# Mutational analysis of an antibody Fv against a Macrococcus IDEAL domain-containing protein

The binder covers a helical surface of an IDEAL domain-containing protein from Macrococcus. Its heavy chain (HC) lies mainly over a stretch of leucines and glutamates, while its light chain (LC) covers a largely hydrophobic patch that includes tyrosines and a lysine. All structures and binding outcomes here are computed, not measured.

Target: MQQLNQNGLEMFIGNLNNLYIELLIEDAMRENQKREYQQLIEESLLNHNEQDFLLYTTALKKLEAI

Starting Fv: VH: EVQLQQSGTVLARPGTSVKMSCKASGYIFTSYLIHWVKQRPGQGLEWIGSINPGNGETNYKQKFKGKAKLTAVTSASTAYMEVNSLTNEDSAVYYCTRESFGEAFAYWGQGTLVTVSA VL: DIQMTQTTSSLSASLGDRVTIGCRASQDILKFLNWYQQKPDGAVRLLIYYASRLQSGVPSRFSGSGSGTHFSLTISNLEQEDIGTYFCHQYLLDPPTFGSGTKLEIK

Predicted structure:
């Protein structure tokens, strides 16, 4: 007889973790995008590029919503 | 599996209101915004607004302020939209959708058809 | 509001073809651009997000490219199930706005 109880429990735990893992992956990707725009904002300030500054700050604010 | 189940077709008379529902399952309801999108027959998609089910905060496209009202009931994992003072221009399919990854609308309800006629 | 223009409203192609659908933004939206497919029955699904990232469960024959104001969705090796209307969507500036759609039909 197969090890249905142990394999079934591992699959069940894996399914619950998939819901949480989705949230973690999305948060990590969003944080990485925020860091990229923070660097671009700093560069726009050093170069006195007002258009890029406004554009990149808009992008950062969009990623920070919620 | 993420699912958004919308309420059924509505036949309504001008000047009345309609309240439609969007029941969510398969994810943490309070962790993602719900957006609403209008599509008139043979036309493209138009964003109406969004709600944060966690705190009830809303954001509306200007033309829908006062026209549409978004609410959510966390205990039922259900978002609602009420459209008031119906006219023929409100005849449309209304979609709810959950954002992922910013405003990437990864999951869509099946749509609620609203037909307004005298 | 940011205008999203899809100049081709309707497109006919053959099975196995490679088709490209364009979308232009009225101002710079970086890569804050998504693509959706609406099937003839009205069902909508996300294909591409952040200009070029493929959504989970979407076949790899779909791809997106572009940034700034010019964007493209490419469907390689066209299949019967690809019939529908394709919309671009910008979400950098409120209100988020959609292109008018490109209807794809199979000859």
């Amino acid at each position: 007889m197969q090890q249905l109880n142990q394999n079934g429990l591992e699959m069940f735990i894996g399914n619950l973790n998939n819901l949480y893992i989705e949230l973690l992956i999305e948060d990590a990707m969003r944080e990485n995008q925020k860091r990229e725009y923070q660097q671009l904002i700093e560069e726009s300030l050093l170069n006195h590029n007002e258009q890029d500054f406004l554009l990149y700050t808009t992008a950062l604010k969009k990623l920070e919503a919620i | 599996e993420v699912q958004l189940q919308q309420s059924g077709t509505v036949l309504a008379r001008p000047g009345t209101s309609v309240k439609m529902s969007c029941k969510a399952s398969g994810y943490i309801f309070t962790s993602y915004l719900i957006h609403w999108v209008k599509q008139r027959p043979g036309q493209g998609l138009e964003w109406i607004g969004s709600i944060n089910p966690g705190n009830g905060e809303t954001n509306y496209k200007q033309k829908f302020k006062g026209k549409a009202k978004l609410t959510a009931v966390t205990s039922a994992s259900t978002a609602y939209m009420e459209v008031n003072s119906l006219t023929n221009e409100d005849s449309a399919v209304y979609y709810c959708t959950r954002e992922s990854f910013g405003e990437a609308f990864a999951y869509w309800g099946q749509g609620t058809l609203v037909t307004v006629s005298a | 509001d940011i205008q999203m223009t899809q100049t081709t409203s309707s497109l006919s192609a053959s099975l196995g073809d490679r088709v490209t659908i364009g979308c232009r933004a009225s101002q710079d939206i970086l890569k804050f651009l998504n693509w959706y497919q609406q099937k003839p029955d009205g069902a909508v699904r996300l294909l591409i997000y952040y200009a070029s990232r493929l959504q989970s469960g979407v076949p790899s024959r779909f791809s997106g490219s572009g940034s700034g104001t010019h964007f493209s969705l490419t469907i390689s090796n066209l299949e019967q199930e690809d019939i529908g209307t394709y919309f671009c969507h910008q979400y950098l500036l409120d209100p988020p706005t959609f292109g008018s759609g490109t209807k794809l039909e199979i000859k």

Numbering is sequential along each chain. Binder residues are marked HC or LC, and unmarked residues belong to the target. Each variant is compared with the parent sequence, meaning the best design up to that point.

Initially, HC Arg98 forms salt bridges with Glu22 and Glu26, HC Tyr32 and Ser100 hydrogen-bond to Glu26, and HC Phe101 rests against Glu26 and Met29. LC Leu30, Phe32 and Leu92 cover the patch around Tyr37, Leu55 and Ala59. HC Glu103 and LC Asp94 pair with Lys62.

## 1. HC E103M

Against the parent sequence, HC E103M is predicted to bind more strongly, and it is carried forward. The CDR-H3 salt bridge with Lys62 gives way to marginal methionine contact with Lys62 and Ile66. HC Ile28 gains packing against Leu19, while HC Tyr32 loses its hydrogen bond to Glu26. The salt bridge may not have repaid the cost of stripping water from the glutamate.

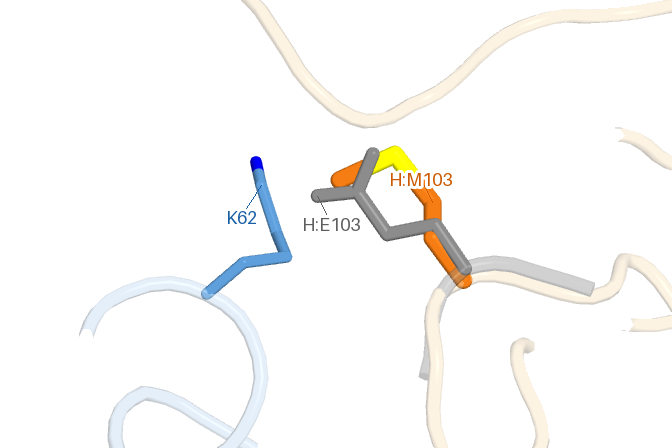
HC E103M beside Lys62, with the old side chain in gray, the new one in orange and the target in blue. Throughout, dashed lines are the polar contacts of just the one model drawn; the description keeps to bonds found in a majority of the models.

## 2. HC F101L, LC R53G and LC L93G

This triple mutant is classified as roughly affinity-neutral in the prediction, and the parent sequence stays. HC Leu101 keeps the phenylalanine's packing against Glu26 and adds Met29, which LC position 53 gives up. LC position 93 trades a faint contact with Thr58 for one with Lys62. None of the original side chains appears indispensable, although their effects could offset.

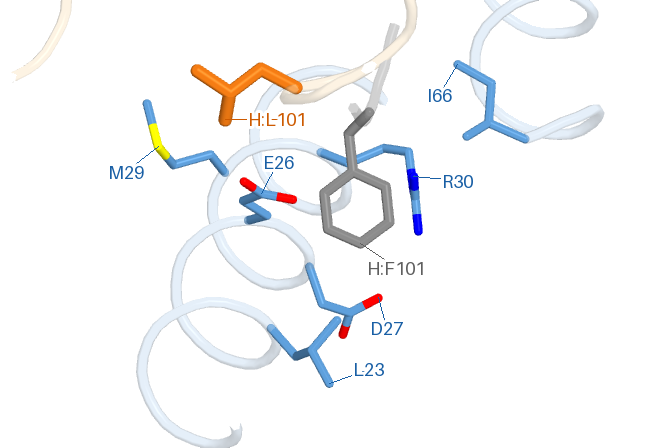
HC F101L among target residues including Glu26, Met29 and Arg30.

## 3. HC F101V and LC Y50M

The predicted affinity conferred by HC F101V with LC Y50M falls far below that of the parent sequence. No reliable pose emerges. The short, branched valine may not reach Glu26 as phenylalanine and leucine do, and methionine lacks the hydroxyl that bonds LC Tyr50 to Tyr37. Either could account for the loss.

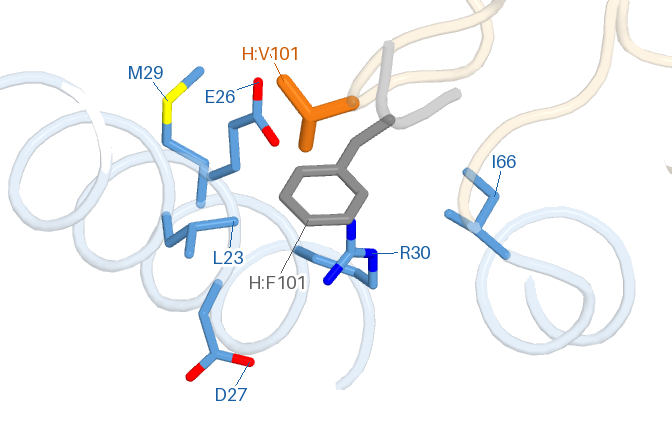
HC F101V with nearby Leu23, Glu26 and Met29.

## 4. LC D28E and LC L30S

In the modelled complex, LC D28E with L30S is a strongly affinity-reducing change. The variant cannot be placed with confidence. In the parent sequence, both CDR-L1 residues lie against Leu55, and LC Leu30 also covers Tyr37 and Tyr56. A small, polar serine plausibly leaves that hydrophobic patch unfilled, though the glutamate may contribute.

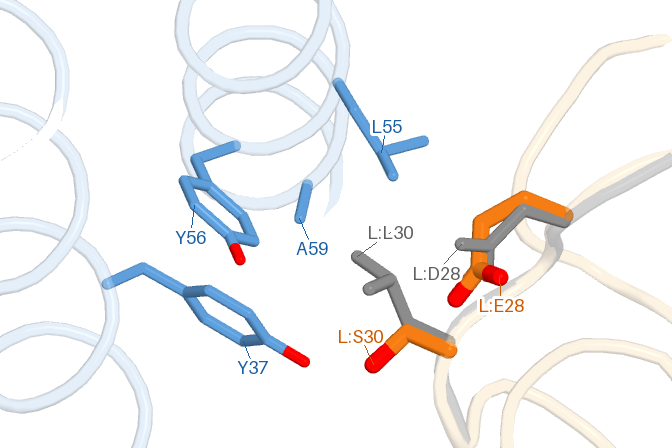
LC L30S and D28E, laid onto the earlier pose, with Tyr37, Leu55, Tyr56 and Ala59.

## 5. HC M103V, LC L30W and LC L93T

Predicted binding under these three mutations is severely impaired. The binding geometry is uncertain. HC Met103 and LC Leu93 only graze the target beforehand, so suspicion falls on LC Trp30, which may be too bulky for the leucine's place against Tyr37, Leu55 and Tyr56.

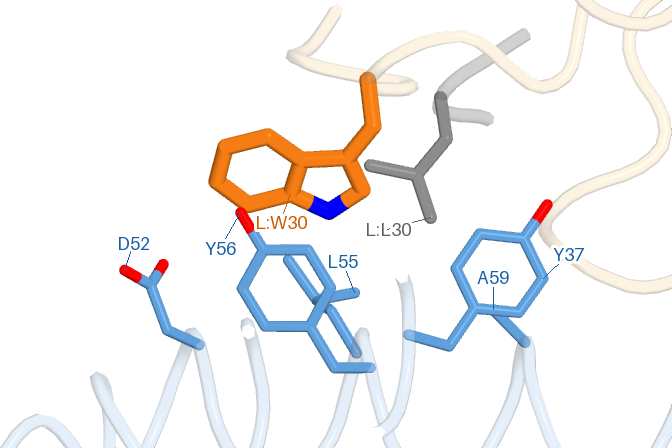
LC L30W with Tyr37, Asp52, Leu55, Tyr56 and Ala59.

## 6. HC I28P, HC G102L and LC R53Y

Swapped into the parent sequence, these mutations impair predicted binding. HC Pro28 still meets Leu19, and LC Tyr53 still meets Met29. HC Leu102 rests against Leu63, whereas the glycine only brushed Ile66, and HC Tyr107 gains a hydrogen bond to Glu22. These contacts do not explain the decline.

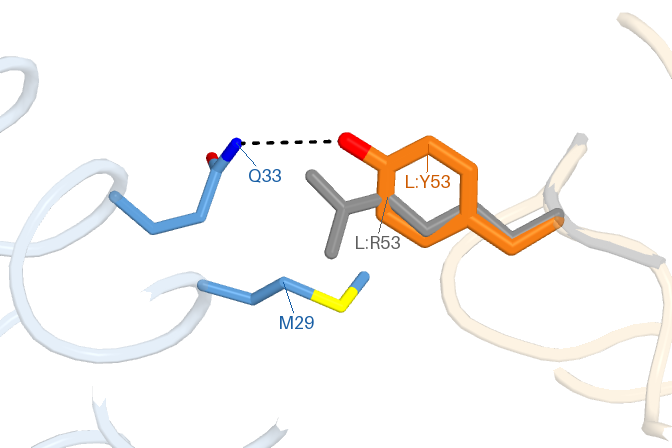
LC R53Y beside Met29 and Gln33.

## 7. HC Y107K

Relative to the parent sequence, HC Y107K gives weaker predicted binding. The CDR-H3 tyrosine skims Glu22, but lysine finds no stable partner despite its complementary charge. HC Ile28 also loses its packing against Leu19, suggesting that the tyrosine helps position the heavy chain.

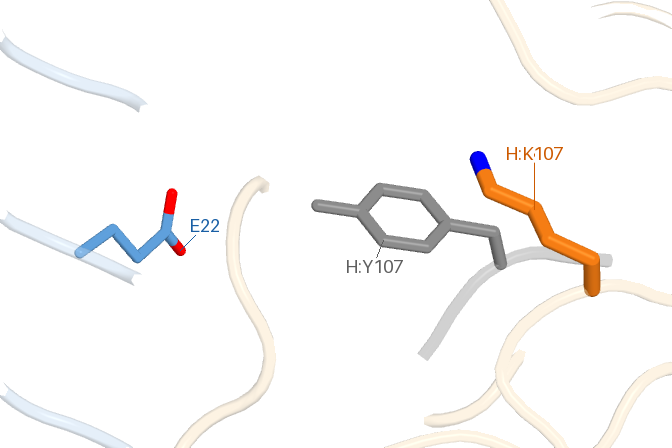
HC Y107K near Glu22.

## 8. HC Y32F and LC D28N

The prediction classifies this double mutant as affinity-reducing. HC Phe32 loses the tyrosine's packing against Leu23, and HC Ile28 leaves Leu19. LC Asn28 keeps the contact with Leu55, and LC Tyr49 gains a hydrogen bond to Glu26. Loosening of CDR-H1 is a plausible cause, although neither mutation is tested alone.

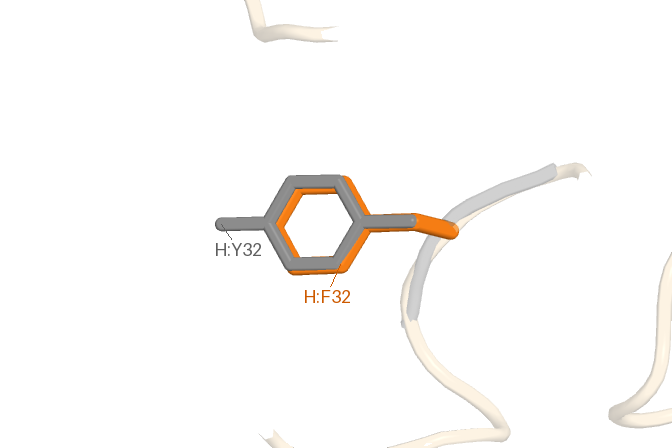
HC Y32F, with the old binder laid onto the new pose and no target residue close enough to draw.

## 9. HC G102N, LC Y50F and LC R53H

The computed affinity of this variant trails that of the parent sequence by a wide margin. No dependable complex results. LC Y50F removes the hydroxyl bonded to Tyr37, while the other mutations alter residues beside Ile66 and Met29. Together with variant 3, this suggests that the hydrogen bond matters, without isolating it.

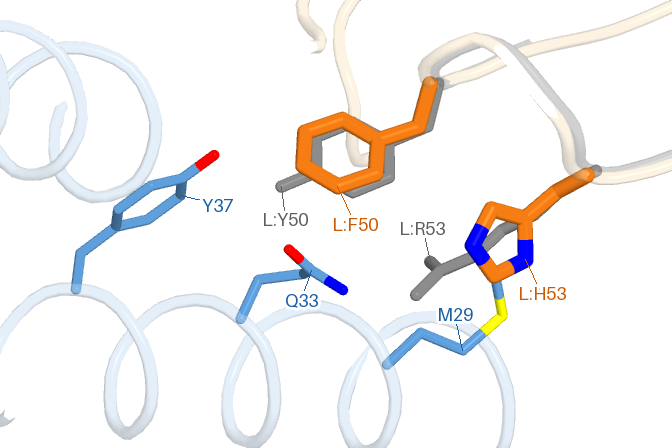
LC Y50F and R53H with Met29, Gln33 and Tyr37.

## 10. HC S100K, HC G102L and LC Y91E

For the modelled complex, this combination is an affinity-reducing change. HC Lys100, like the serine, only grazes Glu26, and HC Leu102 lightly contacts Gln33 and Leu63. LC Glu91 retains the hydrogen bond to Lys62, which runs through the backbone, and LC Tyr50 gains one to Gln33. The cost may come from adding charges that form no salt bridges.

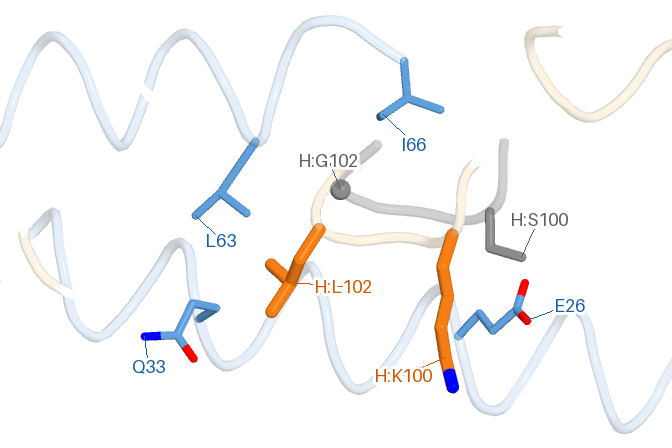
HC G102L and S100K with Glu26, Gln33, Leu63 and Ile66.

## 11. LC D28Y, LC L30N and LC F32V

Binding under these CDR-L1 mutations is predicted to be greatly impaired. The pose is unresolved. The original residues together cover Tyr37, Leu55, Tyr56, Ala59, Lys62 and Leu63. A polar asparagine and a smaller valine probably cannot supply the same hydrophobic packing, and the added tyrosine evidently does not compensate.

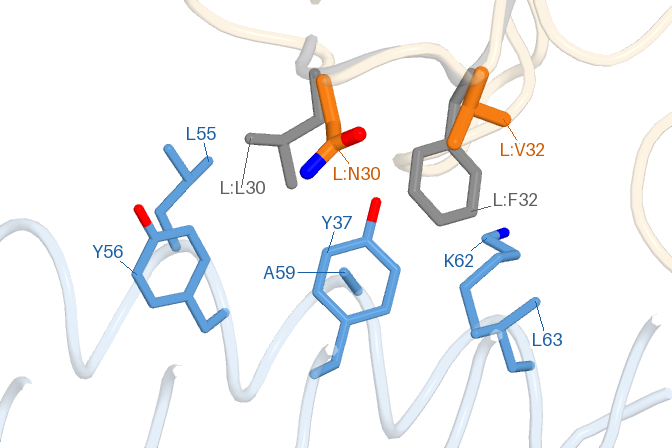
LC L30N and F32V, laid onto the earlier pose, near Tyr37, Leu55, Ala59 and Lys62.

## 12. HC G102Q

Introduced into the parent sequence, HC G102Q impairs predicted binding. Glutamine replaces the glycine's faint contact with Ile66 by a hydrogen bond to Gln33. That bond may be worth less than the cost of ordering and desolvating a flexible polar side chain.

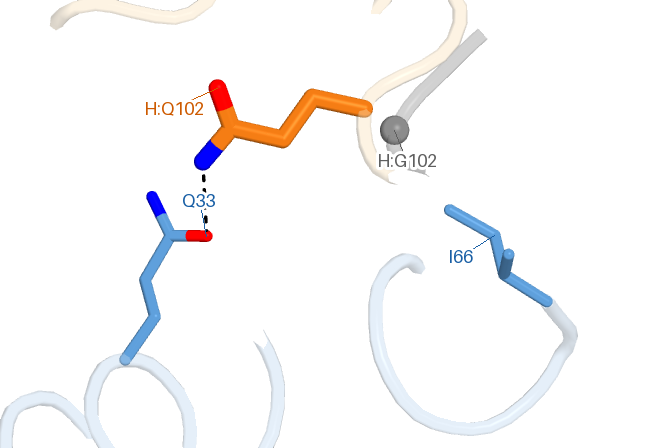
HC G102Q with Gln33 and Ile66.

## 13. LC L92Q

Compared with the parent sequence, LC L92Q is predicted to bind far more weakly. It yields no trustworthy pose. The CDR-L3 leucine sits against Thr58 and Ala59, whose methyl groups probably suit a hydrocarbon better than an amide. Here the loss traces to a single mutation.

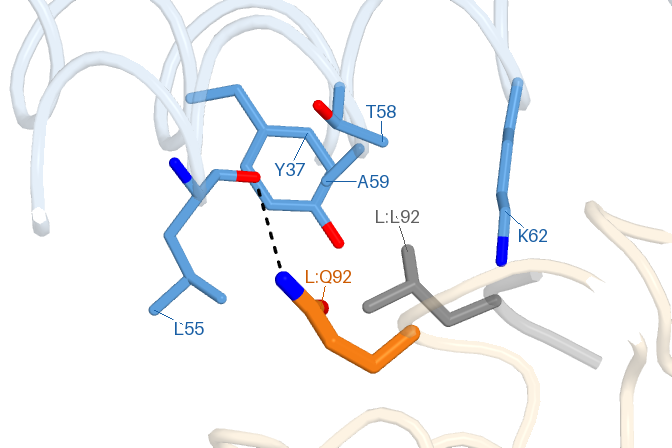
LC L92Q with Tyr37, Leu55, Thr58, Ala59 and Lys62.

## 14. HC S100D and LC R53Y

This double mutant is classified as strongly affinity-reducing in the prediction. Its placement on the target is unclear. HC Asp100 would put a negative charge near Glu26, making repulsion a plausible cause. LC R53Y, beside Met29, also occurs in the unfavorable variant 6 and may share responsibility.

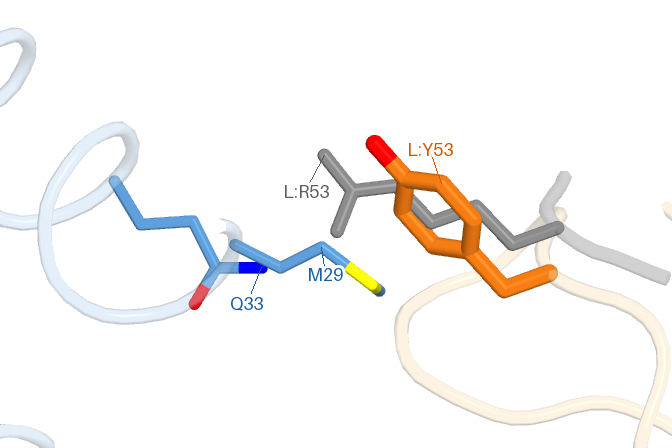
LC R53Y with Met29 and Gln33.

## 15. LC L30P and LC Y49F

The expected affinity conferred by LC L30P with Y49F trails that of the parent sequence. The pose shifts: LC Pro30 meets Leu40 instead of Tyr37, Leu55 and Tyr56, and the framework residue LC Phe49 touches Ile25 as well as Met29. LC Phe32 leaves Ala59 and gains Gln33 and Glu36, while LC Tyr50 hydrogen-bonds to Glu36. HC Ile28 loses Leu19, and LC Asp28 loses Leu55. The new contacts apparently cannot replace the original hydrophobic fit.

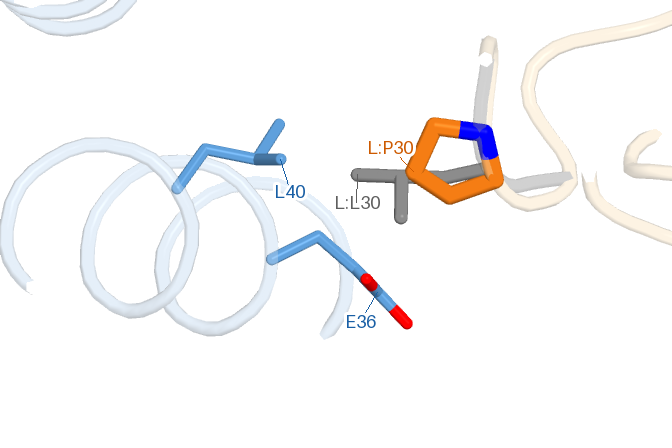
LC L30P near Glu36 and Leu40, with the old binder laid onto the new pose.

## 16. HC S100R

In the computed complex, HC S100R is an affinity-reducing change. Arginine turns a marginal contact with Glu26 into a salt bridge, but HC Ile28 separates from Leu19. Accommodating a long side chain here may disturb packing elsewhere.

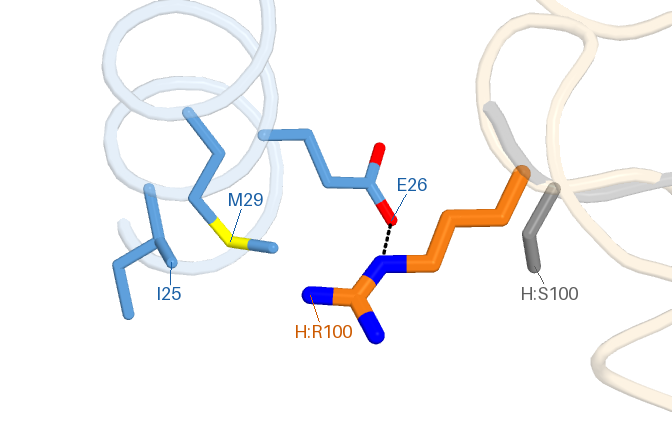
HC S100R with Ile25, Glu26 and Met29.

## 17. HC Y32R and HC G102L

Predicted binding under HC Y32R with G102L is improved, and both mutations are carried forward. HC Arg32 exchanges the tyrosine's packing against Leu23 for salt bridges with Glu22 and Glu26. Nearby, HC Ile28 gains Asn15 and Leu16, and HC Ser31 gains Leu19. HC Leu102 brushes Arg30, Lys62 and Leu63, while LC Phe32 loses Leu63.

Charge pairing with closer CDR-H1 packing is the likeliest explanation, since HC G102L also occurs in the unfavorable variants 6 and 10. Neither mutation is isolated, however.

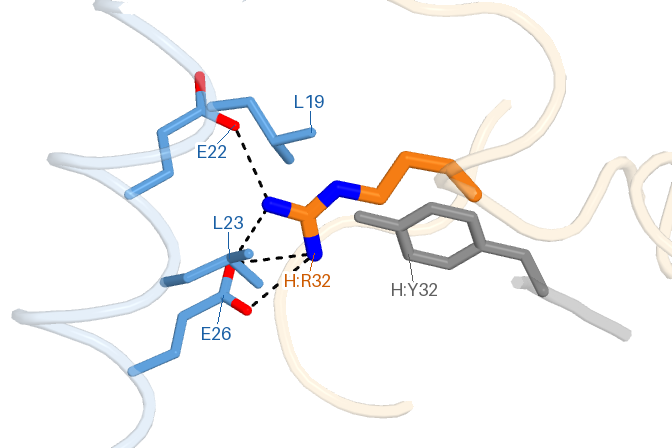
HC Y32R with Leu19, Glu22, Leu23 and Glu26.

## 18. HC G54S, LC Y49H and LC R53I

Swapped into the parent sequence, these mutations boost predicted binding and are retained. LC His49 settles against Met29, whereas the tyrosine has no stable contact in this parent sequence. LC Ile53 gives up the arginine's faint contacts with Met29 and Gln33, and HC position 54 has no steady contact before or after. Packing against Met29 may help, but the contributions cannot be separated.

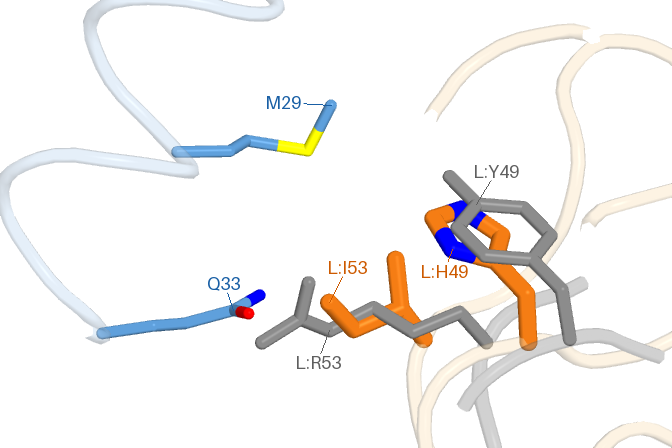
LC R53I and Y49H with Met29 and Gln33.

## Final design and target preferences

Variant 18 is the best overall and is predicted to bind far better than the starting Fv, with moderate confidence in its modelled interface. It carries HC Y32R, G54S, G102L and E103M, together with LC Y49H and R53I.

Final Fv: VH: EVQLQQSGTVLARPGTSVKMSCKASGYIFTSRLIHWVKQRPGQGLEWIGSINPSNGETNYKQKFKGKAKLTAVTSASTAYMEVNSLTNEDSAVYYCTRESFLMAFAYWGQGTLVTVSA VL: DIQMTQTTSSLSASLGDRVTIGCRASQDILKFLNWYQQKPDGAVRLLIHYASILQSGVPSRFSGSGSGTHFSLTISNLEQEDIGTYFCHQYLLDPPTFGSGTKLEIK

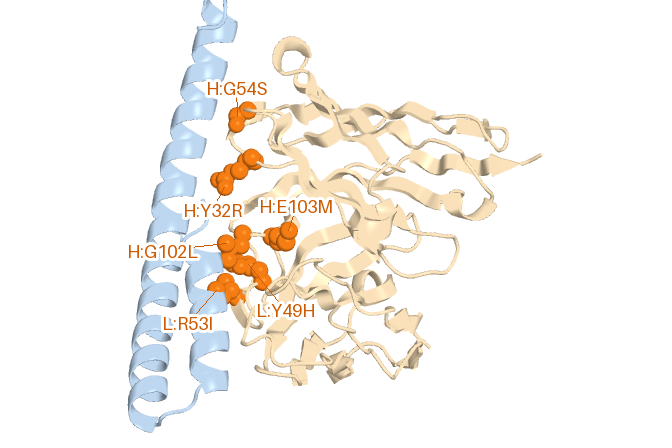
The final complex, with the target in pale blue, the binder in pale orange and side chains that differ from the start as orange spheres.

On the light chain, the predictions favor well-fitted hydrophobic side chains over the patch around Tyr37, Leu55 and Ala59: LC Leu30, Phe32 and Leu92, of which only the last is tested alone. They also favor keeping the LC Tyr50 hydroxyl for Tyr37, and the best design places LC His49 against Met29.

On the heavy chain, they favor a design with HC Arg32 facing Glu22 and Glu26, while HC Ile28 and Ser31 cover Asn15, Leu16 and Leu19. Nonpolar residues suit HC positions 101 to 103, with methionine preferred to glutamate near Lys62.

The predictions argue against polar replacements on the hydrophobic patch, tryptophan or proline at LC position 30, charged residues at HC position 100, amides at HC position 102 and lysine at HC position 107. An added salt bridge or hydrogen bond is not sufficient in itself, especially when hydrophobic packing is lost with it.